User: What surface does this minibinder cover on the conjugal transfer protein TraR?

Target: MKKTERKKLAEKIAFEIDEVKRHITLMEEAAKLLSPECSSGRSSRKEMIRAKSTSEGELRSAKVRINKLERALKKIDAPDFGICFICEQAIPVARLMEMPETTRCIKCEDE

Starting binder: SSIEALEKEIEALMAELAEVAKGPNGPPREILVSLRERLEKFIEENRARYEKESDPTQRRFYRPIRVLAQTLLTIVDAILADESQ

Computed backbone of the complex, before any changes:
Amino acid sequence: MKKTERKKLAEKIAFEIDEVKRHITLMEEAAKLLSPECSSGRSSRKEMIRAKSTSEGELRSAKVRINKLERALKKIDAPDFGICFICEQAIPVARLMEMPETTRCIKCEDE
Amino acid sequence: SSIEALEKEIEALMAELAEVAKGPNGPPREILVSLRERLEKFIEENRARYEKESDPTQRRFYRPIRVLAQTLLTIVDAILADESQ
């Protein structure tokens, strides 16, 4: 992977980390407004519970994403970063931009 | 950026909803109806911007913002339903 490509990828990863952190903050603030006590109607209470479950799932996914991005950023300067673990060929830059944590190219991932 | 603009707008809507929900006499129905309409319009704008977004990194943030807006819309609808009883 070229030096300039590493720099651009690191900048994209850092940007994505900042945006995911901001989204987590916003979702946590919204969660304070999601209370079953805010609704007395049976139908609206059911909708509030479903909205809370969806919101909690989004929070969990965001936290997993941050951990993956932080690990990728720590390893971005390693000699084997961006090299497929299976076939030892370079992982396309476009794939690394989509999934910086990947250790396998698309072909080897489908095996 | 488009994502930053959407985040600022939804944060402002959320703050307004939180403030209105604190009122001692409950929120005025007209304000809640206005918030509902603004949230619906926000969701439509979010979808329109998603359809135009070509950067895969940016595209992944539209759905989470839309889920946040749908969450706020659910809260507004719950309050409106309680007030009609």

Reply: A mostly helical one, where target Leu26, Leu33, Leu34 and Met48 offer nonpolar surface among charged residues such as Glu19, Arg22 and Glu58. The binder covers it with helices 1 and 3. All structures and binding effects here are computed, not measured.

User: In helix 1, Glu7 touches target Leu26 and pairs with Arg22, close to Glu19. Does E7T tend to improve or spoil binding?

Reply: Neither, by prediction, so the starting design stays the baseline. Thr7 still touches target Arg22. Losing the salt bridge may offset relief from repulsion by Glu19.

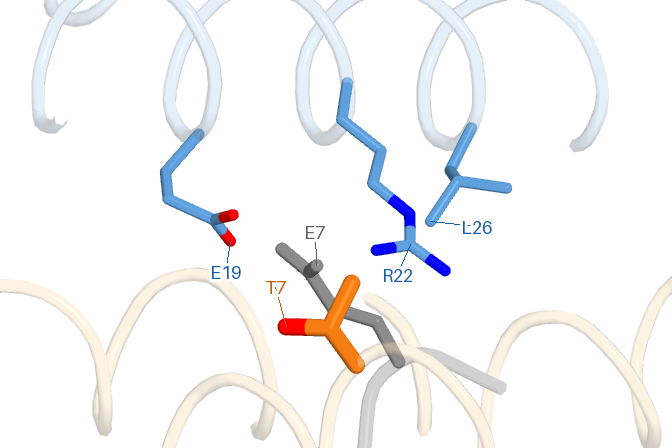
E7T beside target Glu19, Arg22 and Leu26, with the old side chain gray, the new one orange and target residues blue. Here and below, any dashes link polar atoms that lie close in one sampled model; only those that persist from model to model count as bonds in the text.

User: Val67, in helix 3, rests against target Glu58. Is V67K likely to strengthen binding?

Reply: Yes, that is the prediction. Lys67 keeps the contact and adds a salt bridge to Glu58, a plausible source of the gain. This mutant becomes the baseline.

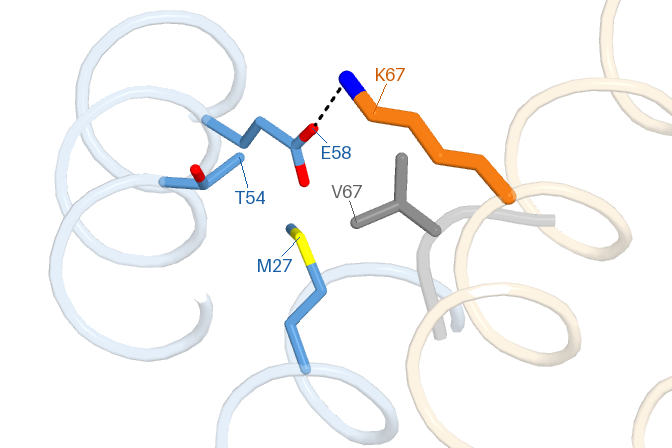
V67K with target Met27, Thr54 and Glu58.

User: Ile65, in helix 3, only grazes target His23. Would I65Y make a poorer binder?

Reply: Yes, a poorer one in the model, so Ile65 stays. Tyr65 reaches target His23 and Leu26, but binder Ile10 loses Leu26. The bulky ring may disturb neighboring packing.

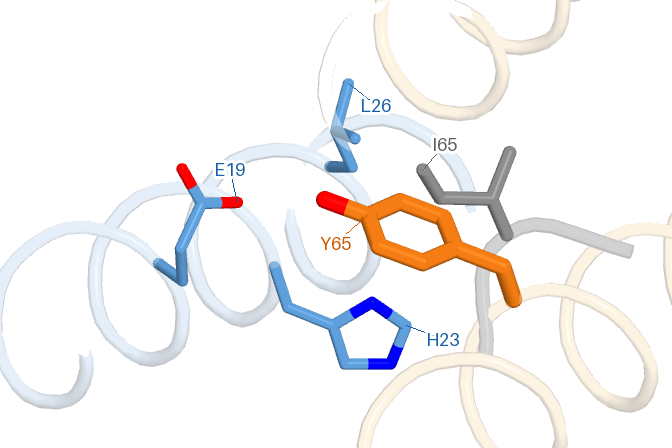
I65Y with target Glu19, His23 and Leu26.

User: Glu11, in helix 1, brushes target Leu26, while Lys67 pairs with target Glu58. Verdict on E11A/K67R?

Reply: Predicted neutral, and not kept. Ala11 remains at the edge of target Leu26, and Arg67 preserves the salt bridge, suggesting either positive side chain can serve.

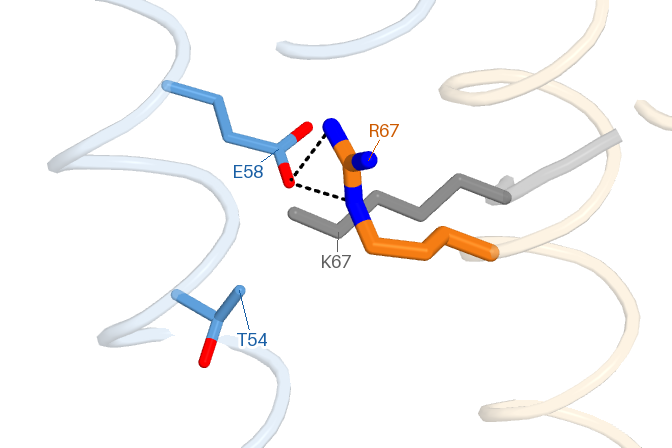
K67R with target Thr54 and Glu58.

User: At opposite ends of helix 3, Thr57 touches target Phe15 and Asp82 hydrogen-bonds to target Ser43 and Ser44. Rate T57M/D82N for affinity.

Reply: Null, as computed, so the baseline stands. Met57 adds target Lys12 and Met97, while Asn82 bonds to target Ser40 instead. Gains and losses may cancel.

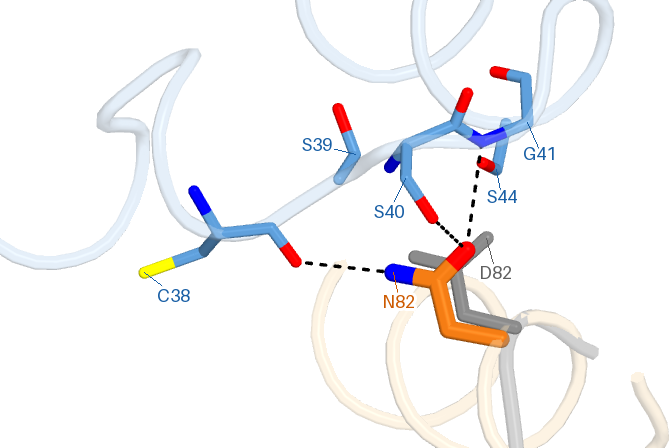
D82N near target Ser40, Gly41 and Ser44, with the old binder overlaid on the new pose.

User: Glu4, in helix 1, sits near the like-charged target Glu19, and Ile75, in helix 3, contacts target Leu34, Glu47 and Met48. Is binding better after E4V/I75L?

Reply: Predicted binding is unchanged, and neither mutation is kept. Val4 skims target Glu19 and Arg22, and Leu75 lies against target Ser44 and Met48. Removing the repulsion brings no evident benefit in this pairing.

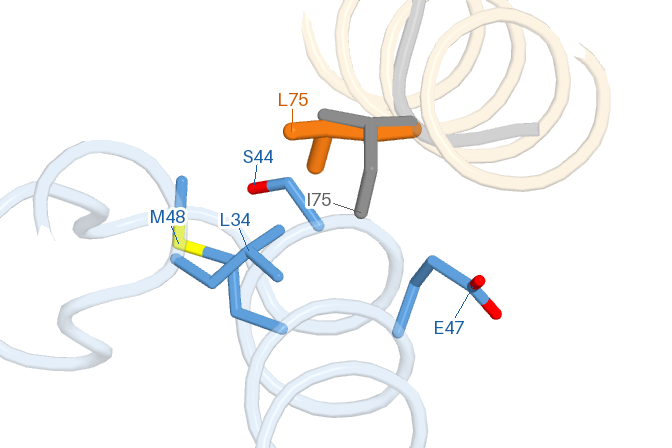
I75L with target Leu34, Ser44, Glu47 and Met48.

User: Met14, in helix 1, contacts target Leu26, Ala30 and Leu33, and Glu4 still faces target Glu19. Does E4V/M14L tend to improve or spoil binding?

Reply: It is predicted to improve it, and both mutations join the baseline. Leu14 sits against target Leu26, Glu29 and Ala30, while Val4 hardly reaches Glu19. Binder Glu7 and the Pro64 backbone gain hydrogen bonds to target His23, and binder Arg63 replaces Lys67 in the salt bridge to Glu58. Leucine may seat the helix better, but neither mutation is tested alone.

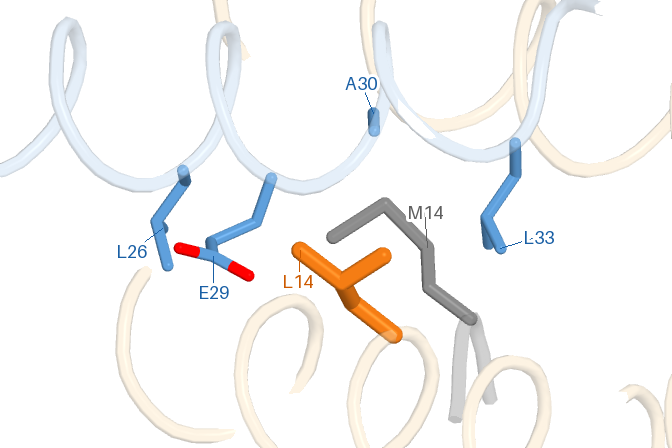
M14L with target Leu26, Glu29, Ala30 and Leu33.

User: Ala18, in helix 1, touches target Leu33, and Lys67 now just grazes target Glu58. Is A18Q/K67V likely to strengthen binding?

Reply: No, it is modelled as neutral, leaving the baseline in place. Gln18 hydrogen-bonds to target Glu29, and Val67 rests on Glu58. With binder Arg63 supplying the salt bridge, lysine may now matter less.

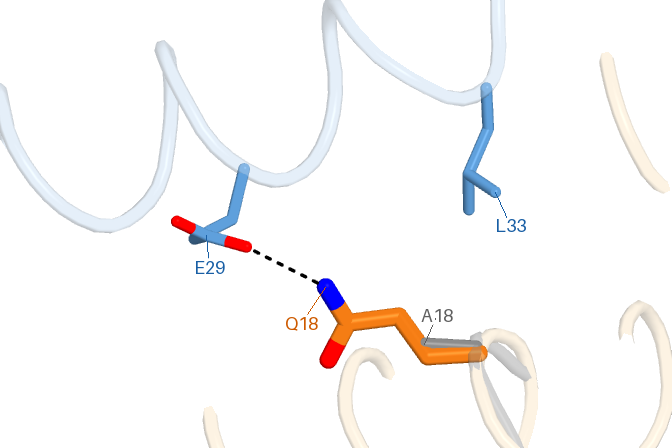
A18Q with target Glu29 and Leu33.

User: Thr74, in helix 3, lies against target Glu47 and Ala51. Suppose T74A were present. Would the binder be poorer?

Reply: Yes, poorer by prediction, so Thr74 stays. Ala74 scarcely reaches target Glu47 and Arg50, and binder Glu7 loses its bond to His23. Alanine is probably too short to fill this space.

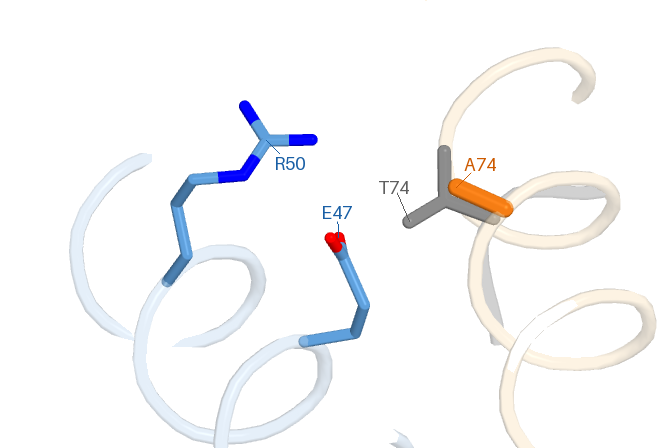
T74A near target Glu47 and Arg50, with the old binder overlaid on the new pose.

User: Lys8, in helix 1, has no consistent target contact, and Lys67 brushes target Glu58. Verdict on K8D/K67V?

Reply: Neutral in the model, and not adopted. Val67 contacts Glu58, and binder Asp8 and Glu11 both pair with target Arg22. The hydrogen bonds to target His23 disappear, perhaps cancelling that gain.

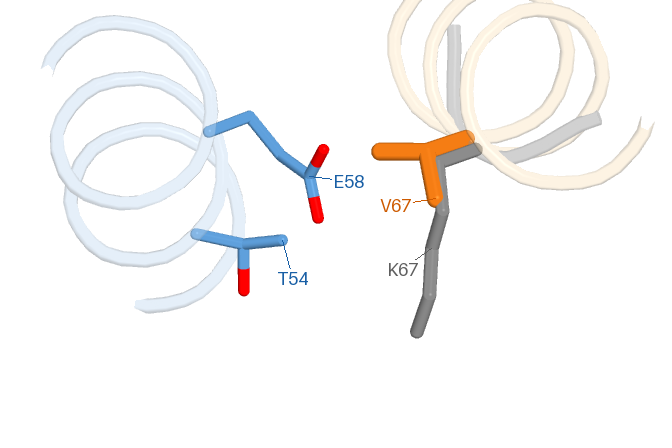
K67V with target Thr54 and Glu58.

User: Ile75 now nestles against target Leu33 and Leu34. Rate I75T as positive, negative or null.

Reply: Negative for predicted affinity, so Ile75 stays. Thr75 touches target Leu34 and Met48 but gives up Leu33. Since leucine is tolerated here in an earlier pair, a smaller, more polar side chain probably suits this greasy patch less well.

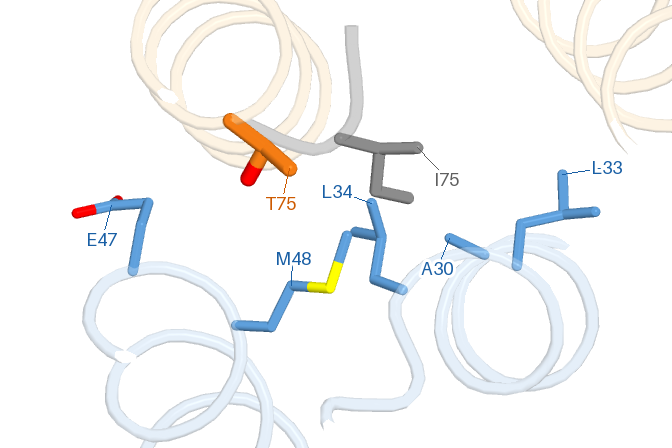
I75T with target Leu33, Leu34 and Met48.

User: Leu68, midway along helix 3, contacts target His23 and Leu26. Is binding better after L68N, or not?

Reply: It is predicted to be far worse, and Leu68 stays. Asn68 still touches Leu26 and hydrogen-bonds to His23, but binder Glu7 loses His23 and binder Arg63 loses its salt bridge. Burying a polar amide in place of leucine likely costs much more than the new bond repays.

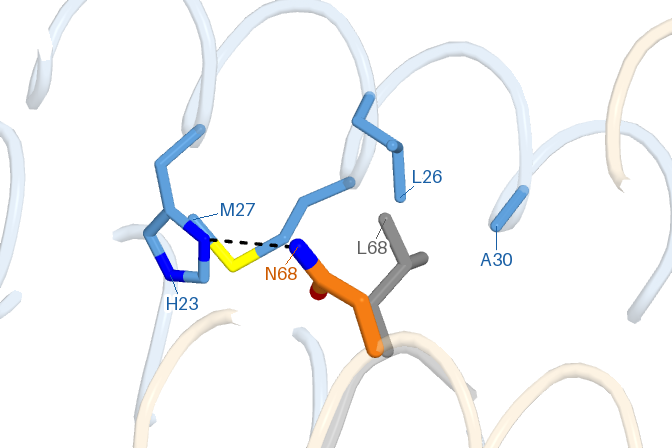
L68N with target His23, Leu26, Met27 and Ala30.

User: Glu11 leans on target Leu26. Does E11D tend to improve or spoil binding?

Reply: It is expected to spoil it, so Glu11 stays. Asp11 still touches Leu26, but binder Leu14 loses that residue and Glu7 loses target His23. Alanine is tolerated here in an earlier pair, so the trouble may be a charge held nearer the nonpolar packing rather than lost length alone.

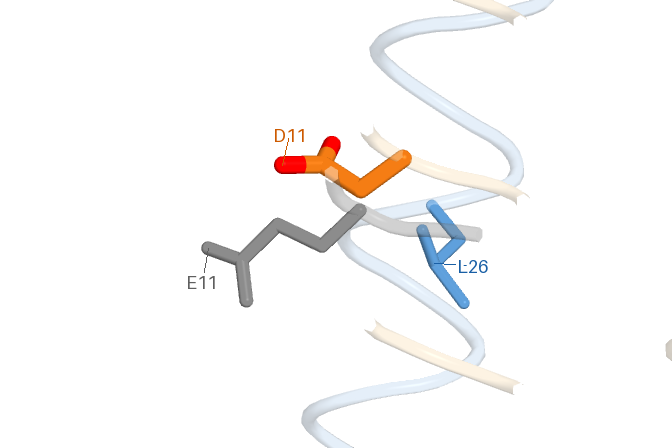
E11D with target Leu26.

User: Asp82 now touches target Ser40, in a loop. Is D82A likely to strengthen binding?

Reply: No, the computed effect is neutral, and the baseline holds. Ala82 only skims target Cys38 and Ser40, suggesting this edge contact contributes little.

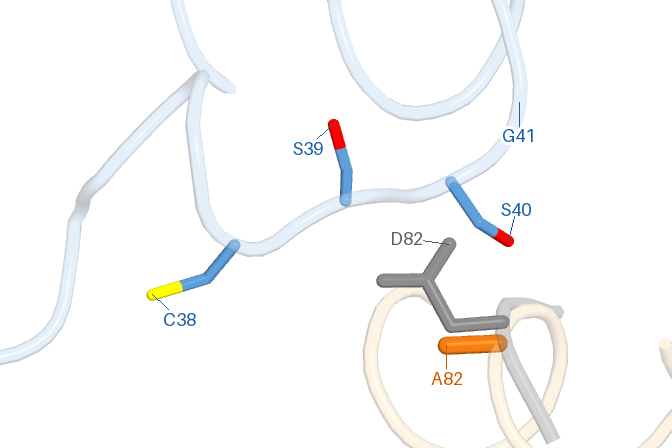
D82A with target Cys38, Ser39, Ser40 and Gly41.

User: Glu7 hydrogen-bonds to target His23, and Ala18 touches target Leu33. Would E7A/A18Q make a poorer binder?

Reply: No, about as good by prediction, though it is not kept. Ala7 makes only glancing contacts, while Gln18 retains Leu33 and bonds to target Glu29. Either that compensates, or the Glu7 bond is dispensable.

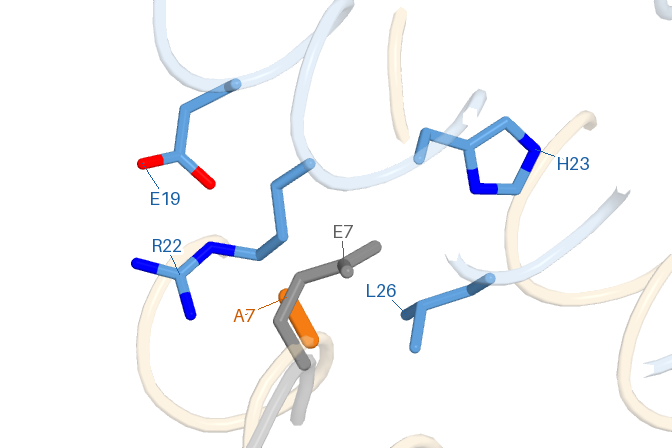
E7A with target Glu19, Arg22, His23 and Leu26.

User: Lys8 has no lasting target partner, and Ala78, in helix 3, meets target Met48. Verdict on K8H/A78S?

Reply: Predicted neutral, so the baseline stands. His8 also finds no partner, and Ser78 keeps Met48, probably because it is still small. Binder Lys67 regains its salt bridge without evident benefit.

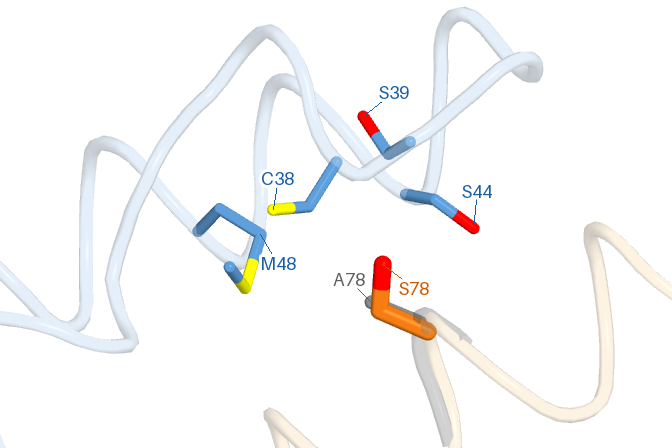
A78S with target Cys38, Ser39, Ser44 and Met48.

User: Ile10, in helix 1, grazes target Leu26, and Asp82 touches target Ser40. Rate I10L/D82S for affinity.

Reply: Null, as modelled, and not adopted. Leu10 stays marginal, and the Ser82 backbone hydrogen-bonds to Ser40. Binder Lys67 takes over target Glu58 from Arg63, apparently an even exchange.

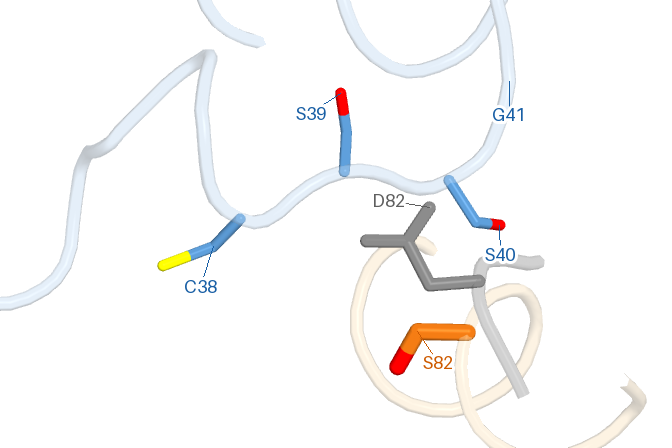
D82S with target Cys38, Ser39, Ser40 and Gly41.

User: Which design comes out best?

Reply: E4V/M14L/V67K, which has a confidently modelled interface and is predicted to bind better than the start.

Final binder: SSIVALEKEIEALLAELAEVAKGPNGPPREILVSLRERLEKFIEENRARYEKESDPTQRRFYRPIRKLAQTLLTIVDAILADESQ

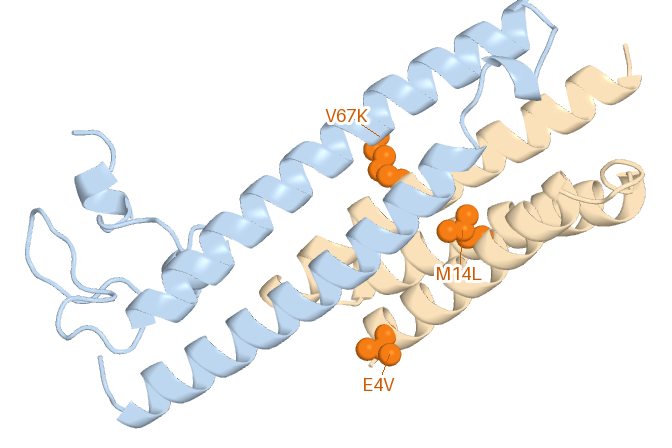
The final complex, with the target pale blue, the binder pale orange and side chains that differ from the start as orange spheres.

User: What does this target want from a binder?

Reply: The predictions favor a nonpolar core: above all Leu68 against target His23 and Leu26, plus a large aliphatic residue at 75 near target Leu34 and Met48, with Thr74 reaching target Glu47 and Ala51. On helix 1, they favor Leu14 together with Val4. A positive side chain at binder 63 or 67 suits target Glu58. Binder Arg60 and Phe61 engage target Glu16, though no mutant tests them.

They disfavor asparagine at 68, threonine at 75, alanine at 74, a bulky tyrosine at 65 and aspartate at 11. Binder positions 7, 8, 18 and 82 appear tolerant, and new polar contacts there bring no predicted gain in the combinations tried.